User: The target is a DUF4031 domain-containing protein from Gemmatimonadota, possibly a single domain of it: MIVMDRENLLAHGWSHVVSTTDDVAELDAFRERVGAPRAALQLANPRWPHLDLKGAPRDRALASSGIIVVERTRDLIRYVRSARAARR

The starting binder is an antibody Fv: VH: QITLKESGPTLVKPTQTLTLTCTVSGFSLTGYNVHWIRQPPGKALEWLGVITYNSKTAYNAAFMSRLTITKDNSKNQVVLTMNNMDPVDTATYYCARSEFDYQPFDYWGQGTLVTVSS VL: DIQMTQSPSSLSASVGDRVTITCKASQDYGYFVAWYQQKPGKAPKLLIYDASNRFTGVPDRFSGSGYGTDFTFTISSLQPEDIATYFCQQSNLWRTTFGQGTKLEIK

Where is the site?

Reply: It spans the target's helical residues T73, R74, I77, R78 and R81, strand residues H16, H50 and D52, and loop residues including L10, A11, N45, R47 and W48. All structures and binding effects here are computed, not measured. Antibody residues carry H: or L: for the heavy or light chain, numbered sequentially along each, while target residues have no prefix.

User: Does H:S28W hurt or help binding?

Reply: Neither, by prediction. The serine in CDR-H1 has no lasting contact with the target, and tryptophan only grazes A44, apparently too little to matter. The starting design stays.

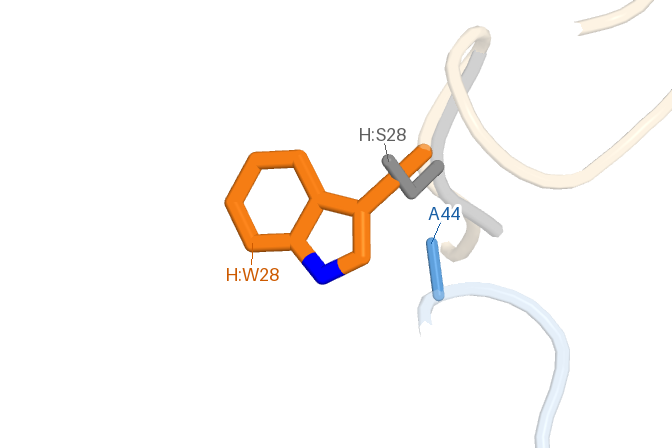
H:S28W is shown near A44, with the old side chain gray, the new one orange and the target's residues blue. These views use one predicted model apiece and draw its polar contacts as dashes; the text goes by what most predictions agree on, which may be fewer bonds.

User: Would H:F100N disrupt binding?

Reply: Yes, predicted binding is severely disrupted. This CDR-H3 phenylalanine nestles among H16, W48, H50 and I77. With asparagine, the complex cannot be modelled reliably. A small polar amide probably cannot replace a broad ring against these aromatic and aliphatic side chains.

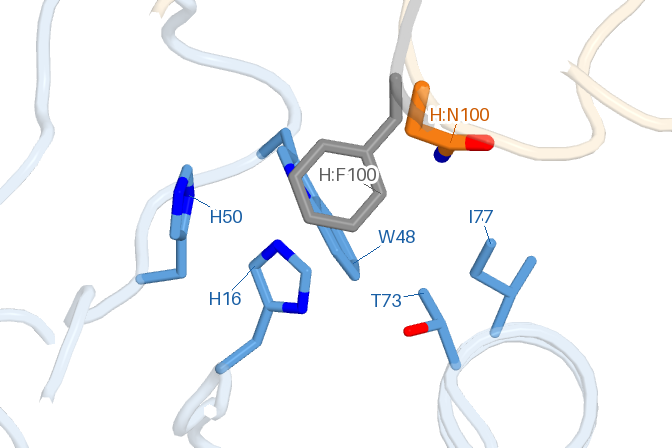
H:F100N is shown with the target's H16, W48, H50, T73 and I77.

User: Should I expect L:Y31D to boost binding?

Reply: Yes, a large boost is predicted. The CDR-L1 tyrosine rests against R78, whereas aspartate forms a salt bridge with R81. L:F32 also settles against R81, while H:Q103 loses its hydrogen bond to that arginine. A negative charge plausibly suits this arginine-rich helix. This becomes the best design so far.

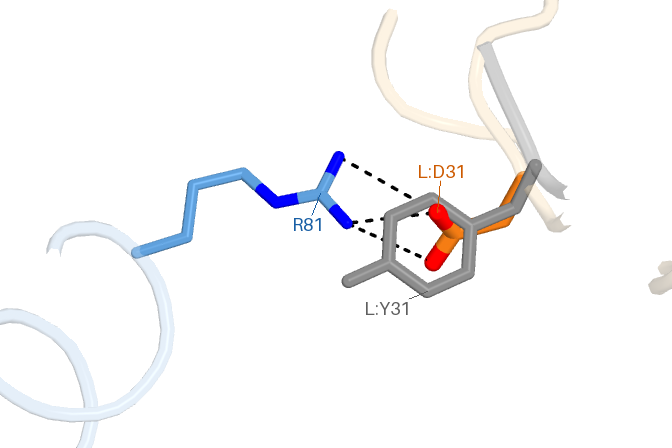
L:Y31D is shown with the target's R81, the old binder superimposed on the new pose.

User: Building on that, is H:K56G enhancing, neutral or detrimental for affinity?

Reply: Detrimental, in the prediction. The CDR-H2 lysine lies against A11, and glycine keeps no stable contact. Removing the side chain likely costs nonpolar packing and may loosen the loop, so the change is dropped.

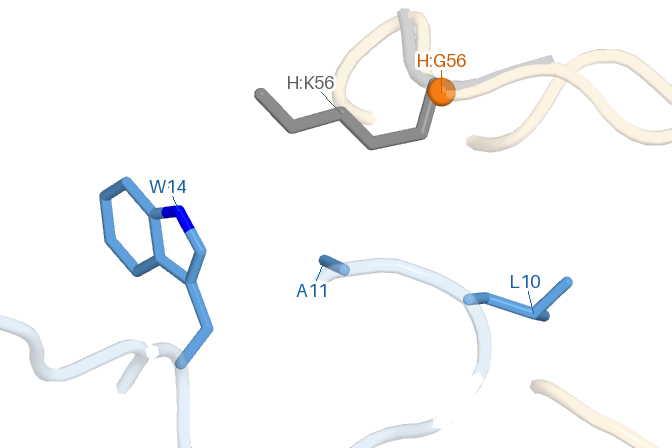
H:K56G is shown with the target's L10, A11 and W14.

User: Is H:G31T expected to increase affinity?

Reply: No; a large decrease is expected. This CDR-H1 glycine hydrogen-bonds to N45 through its backbone. The threonine design has no trustworthy pose, so the cause is uncertain, but a branched side chain may obstruct that close approach.

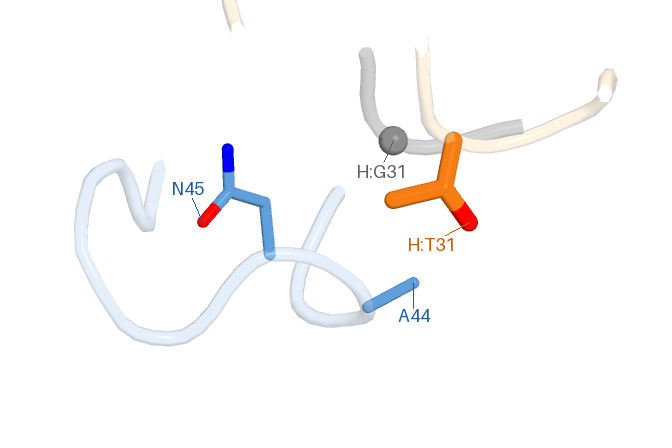
H:G31T is shown beside the target's A44 and N45.

User: Does H:G31R hurt or help?

Reply: It hurts predicted binding badly. Again, the backbone bond to N45 gives way to an uncertain placement of the antibody. Long, flexible arginine fares poorly too, suggesting that the trouble lies in losing glycine's compactness or backbone freedom.

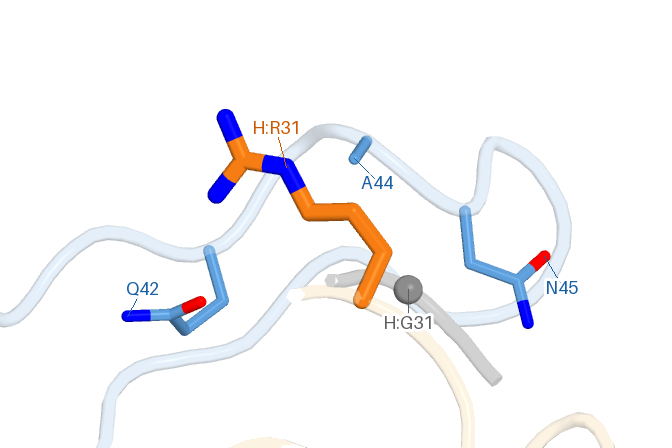
H:G31R is shown with the target's Q42, A44 and N45.

User: Would H:E99R disrupt binding?

Reply: Yes, heavy disruption is predicted. The CDR-H3 glutamate lies against R47, forms a salt bridge with it and makes a backbone hydrogen bond to N45. Arginine yields no dependable pose, plausibly because it puts a positive charge beside R47 and turns attraction into repulsion.

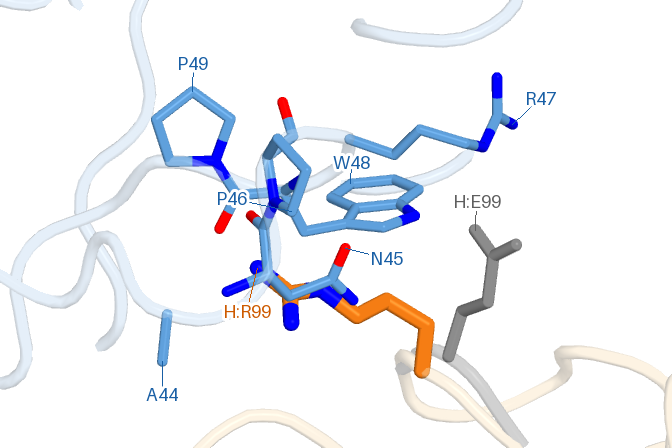
H:E99R is overlaid on the earlier design's pose, with target residues including N45, R47 and W48.

User: Should I expect a boost from L:L93S?

Reply: Yes, a boost is predicted. This CDR-L3 leucine touches L10 in the starting complex, but has no persistent contact in the best design so far, and serine has none either. The contacts therefore don't explain the gain. The change is carried forward with L:Y31D.

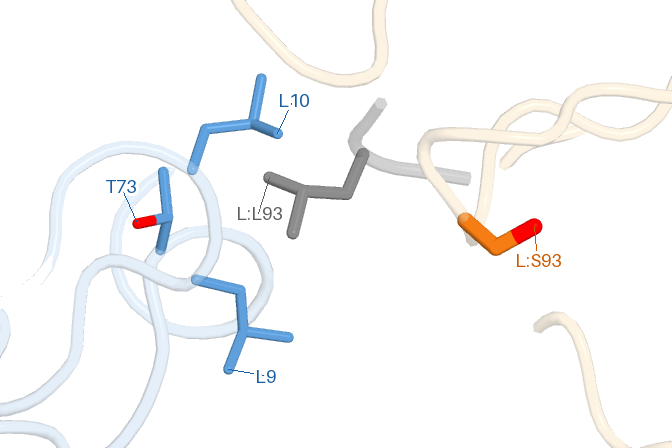
L:L93S is shown with the target's L9, L10 and T73.

User: How would you classify H:F100W: enhancing, neutral or detrimental?

Reply: Neutral, as modelled. Tryptophan keeps phenylalanine's contacts with H16, W48, H50 and I77 and also reaches L76, while H:E99 gains packing against W48. The pocket seems to accept a larger aromatic without rewarding it, so phenylalanine stays.

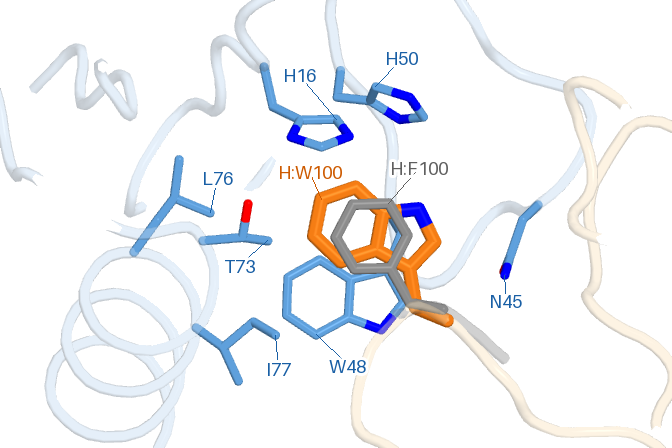
H:F100W is shown among target residues including H16, W48, H50, L76 and I77.

User: Is L:Y29L expected to increase affinity?

Reply: No; it is expected to stay about the same. Tyrosine and leucine both merely brush R78 from CDR-L1, which suggests a peripheral position. Elsewhere H:A58 comes to rest on L10, with no clear benefit. The change is not kept.

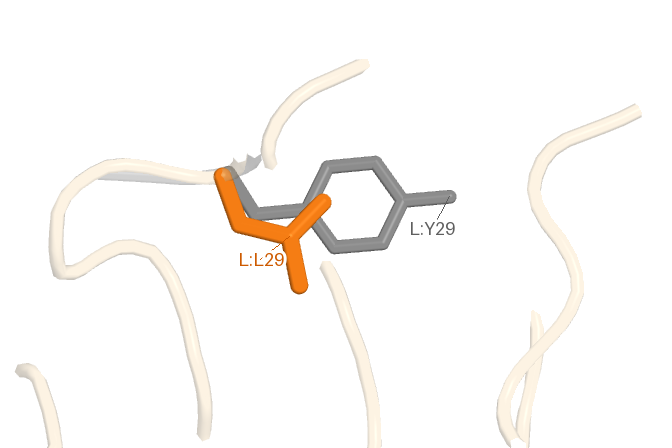
L:Y29L is shown with no target residue near enough to draw.

User: Say whether H:D101S hurts or helps.

Reply: It hurts, according to the prediction. The CDR-H3 aspartate lightly touches H16, T73 and I77, and serine similarly skims L10, T73 and I77. H:K56 gains contact with W14 and L:W94 with L9, but L:N92 loses its backbone hydrogen bond to R74. The aspartate may help position the surrounding loops, and it is retained.

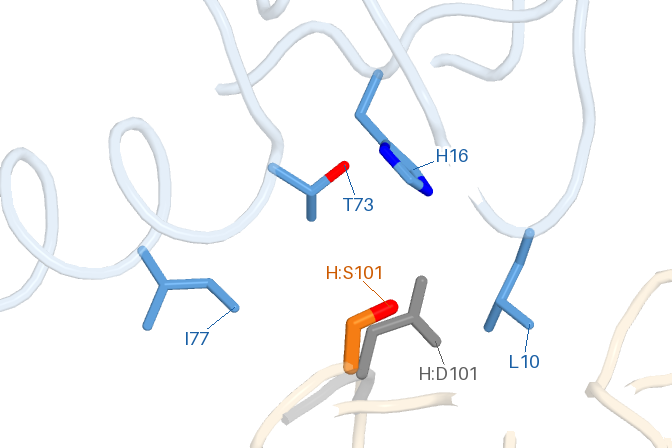
H:D101S is shown with the target's L10, H16, T73 and I77.

User: Would L:D50P disrupt binding?

Reply: No, modelled binding looks undisturbed. The CDR-L2 aspartate both packs against R81 and forms a salt bridge with it, while proline keeps only the packing. Perhaps the bridge is dispensable because L:D31 also pairs with R81. The best design so far is unchanged.

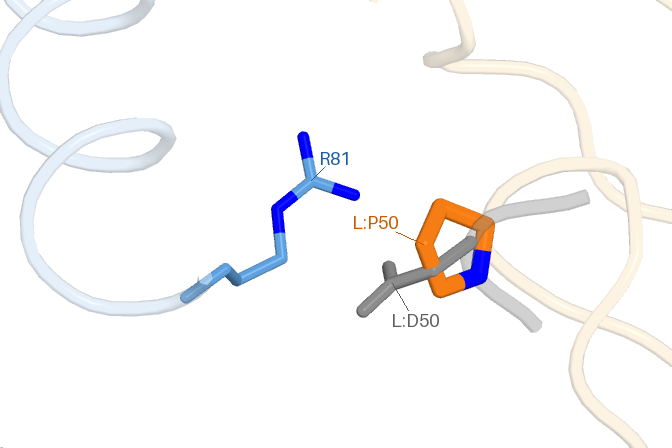
L:D50P is shown beside the target's R81.

User: Should I expect H:F100L to boost binding?

Reply: No, expect a steep decline. Leucine holds on to W48 and I77 but loses H16 and H50. The H:E99 backbone bond to N45 also goes, as does the packing of H:Y102 against T73 and R74. New contacts of H:T52 with L10, H:E99 with W48 and H:D101 with T73 don't compensate. Hydrophobicity alone seems insufficient, and reaching the histidines may take a flat ring.

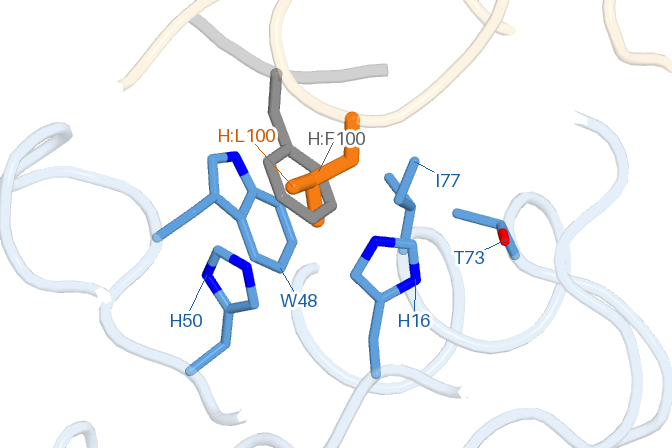
H:F100L is shown with the target's H16, W48, H50, T73 and I77.

User: Classify H:K56F: enhancing, neutral or detrimental?

Reply: Enhancing, by prediction. Where lysine meets only A11, phenylalanine covers both L10 and A11, and H:A58 also packs against L10. This nonpolar stretch of loop likely prefers a hydrophobic partner, which fits the decline with glycine too. The change joins the best design so far.

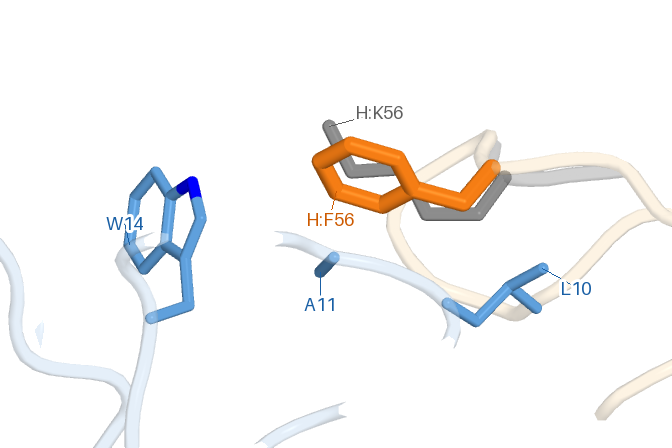
H:K56F is shown with the target's L10, A11 and W14.

User: Is H:F100Y expected to increase affinity?

Reply: No; a large decrease is expected. Tyrosine retains W48 and I77 but loses phenylalanine's contacts with H16 and H50. Since tryptophan is tolerated, size alone is an unlikely cause. The hydroxyl at the ring's tip may be hard to bury and may push the ring out of place.

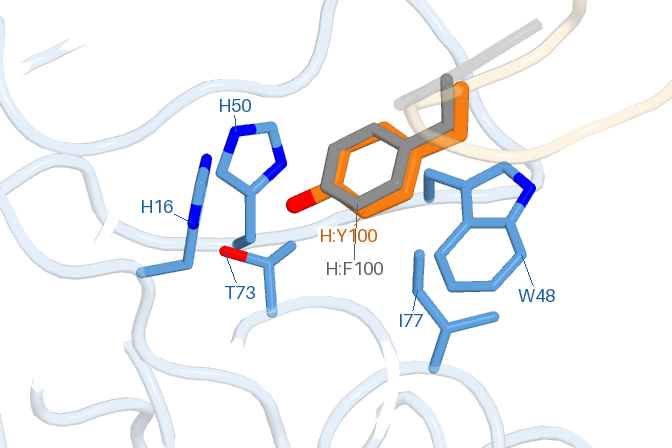
H:F100Y is shown with the target's H16, W48, H50, T73 and I77.

User: Does H:G31A hurt or help?

Reply: It hurts predicted binding, though less drastically than threonine or arginine. Alanine sits against A44 and N45 but lacks glycine's backbone hydrogen bond to N45. Farther away, H:F56 and H:A58 lose contact with L10 as H:D101 gains it. Even a methyl group appears to shift how the antibody sits, so glycine stays.

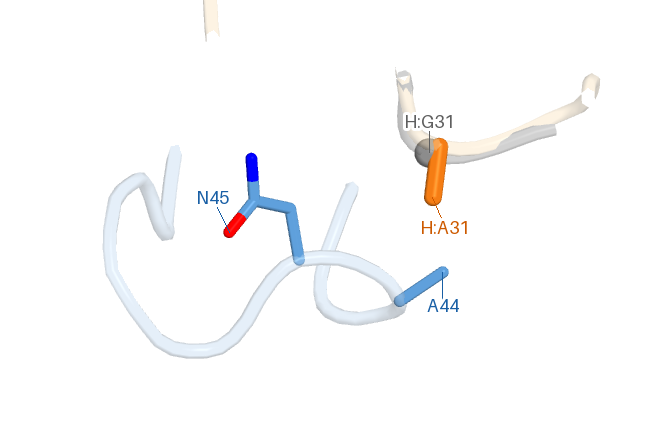
H:G31A is shown beside the target's A44 and N45.

User: Which design ranks best overall?

Reply: The one carrying H:K56F/L:Y31D/L:L93S, which has a confidently modelled interface and is predicted to bind far better than the start: VH: QITLKESGPTLVKPTQTLTLTCTVSGFSLTGYNVHWIRQPPGKALEWLGVITYNSFTAYNAAFMSRLTITKDNSKNQVVLTMNNMDPVDTATYYCARSEFDYQPFDYWGQGTLVTVSS VL: DIQMTQSPSSLSASVGDRVTITCKASQDYGDFVAWYQQKPGKAPKLLIYDASNRFTGVPDRFSGSGYGTDFTFTISSLQPEDIATYFCQQSNSWRTTFGQGTKLEIK

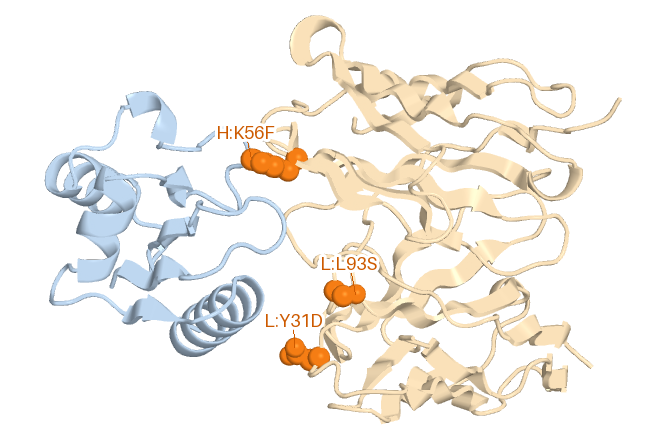
The whole final complex is shown with the target pale blue, the binder pale orange and the side chains that differ from the start as orange spheres.

User: What does this target want from a binder?

Reply: The predictions favor phenylalanine at H:100, or equally tryptophan, in the pocket formed by H16, W48, H50 and I77. Along the neighboring loop, they favor glycine at H:31 for its backbone bond to N45 and glutamate at H:99 opposite R47. They also reward aspartate at L:31 facing R81, a hydrophobic ring at H:56 over L10 and A11, and, for unclear reasons, serine at L:93.

The modelled interface also rests on H:Y32 at N45, H:Y53 at H50 and D52, L:W94 at L10, and H:Y102, L:F32 and L:N92 along the helix, though no design tests these positions. The changes tried at H:28, L:29 and L:50 make little difference.

The predictions argue against asparagine, leucine or tyrosine at H:100, adding a side chain at H:31, reversing the charge at H:99, removing the side chain at H:56, and replacing H:D101 with serine.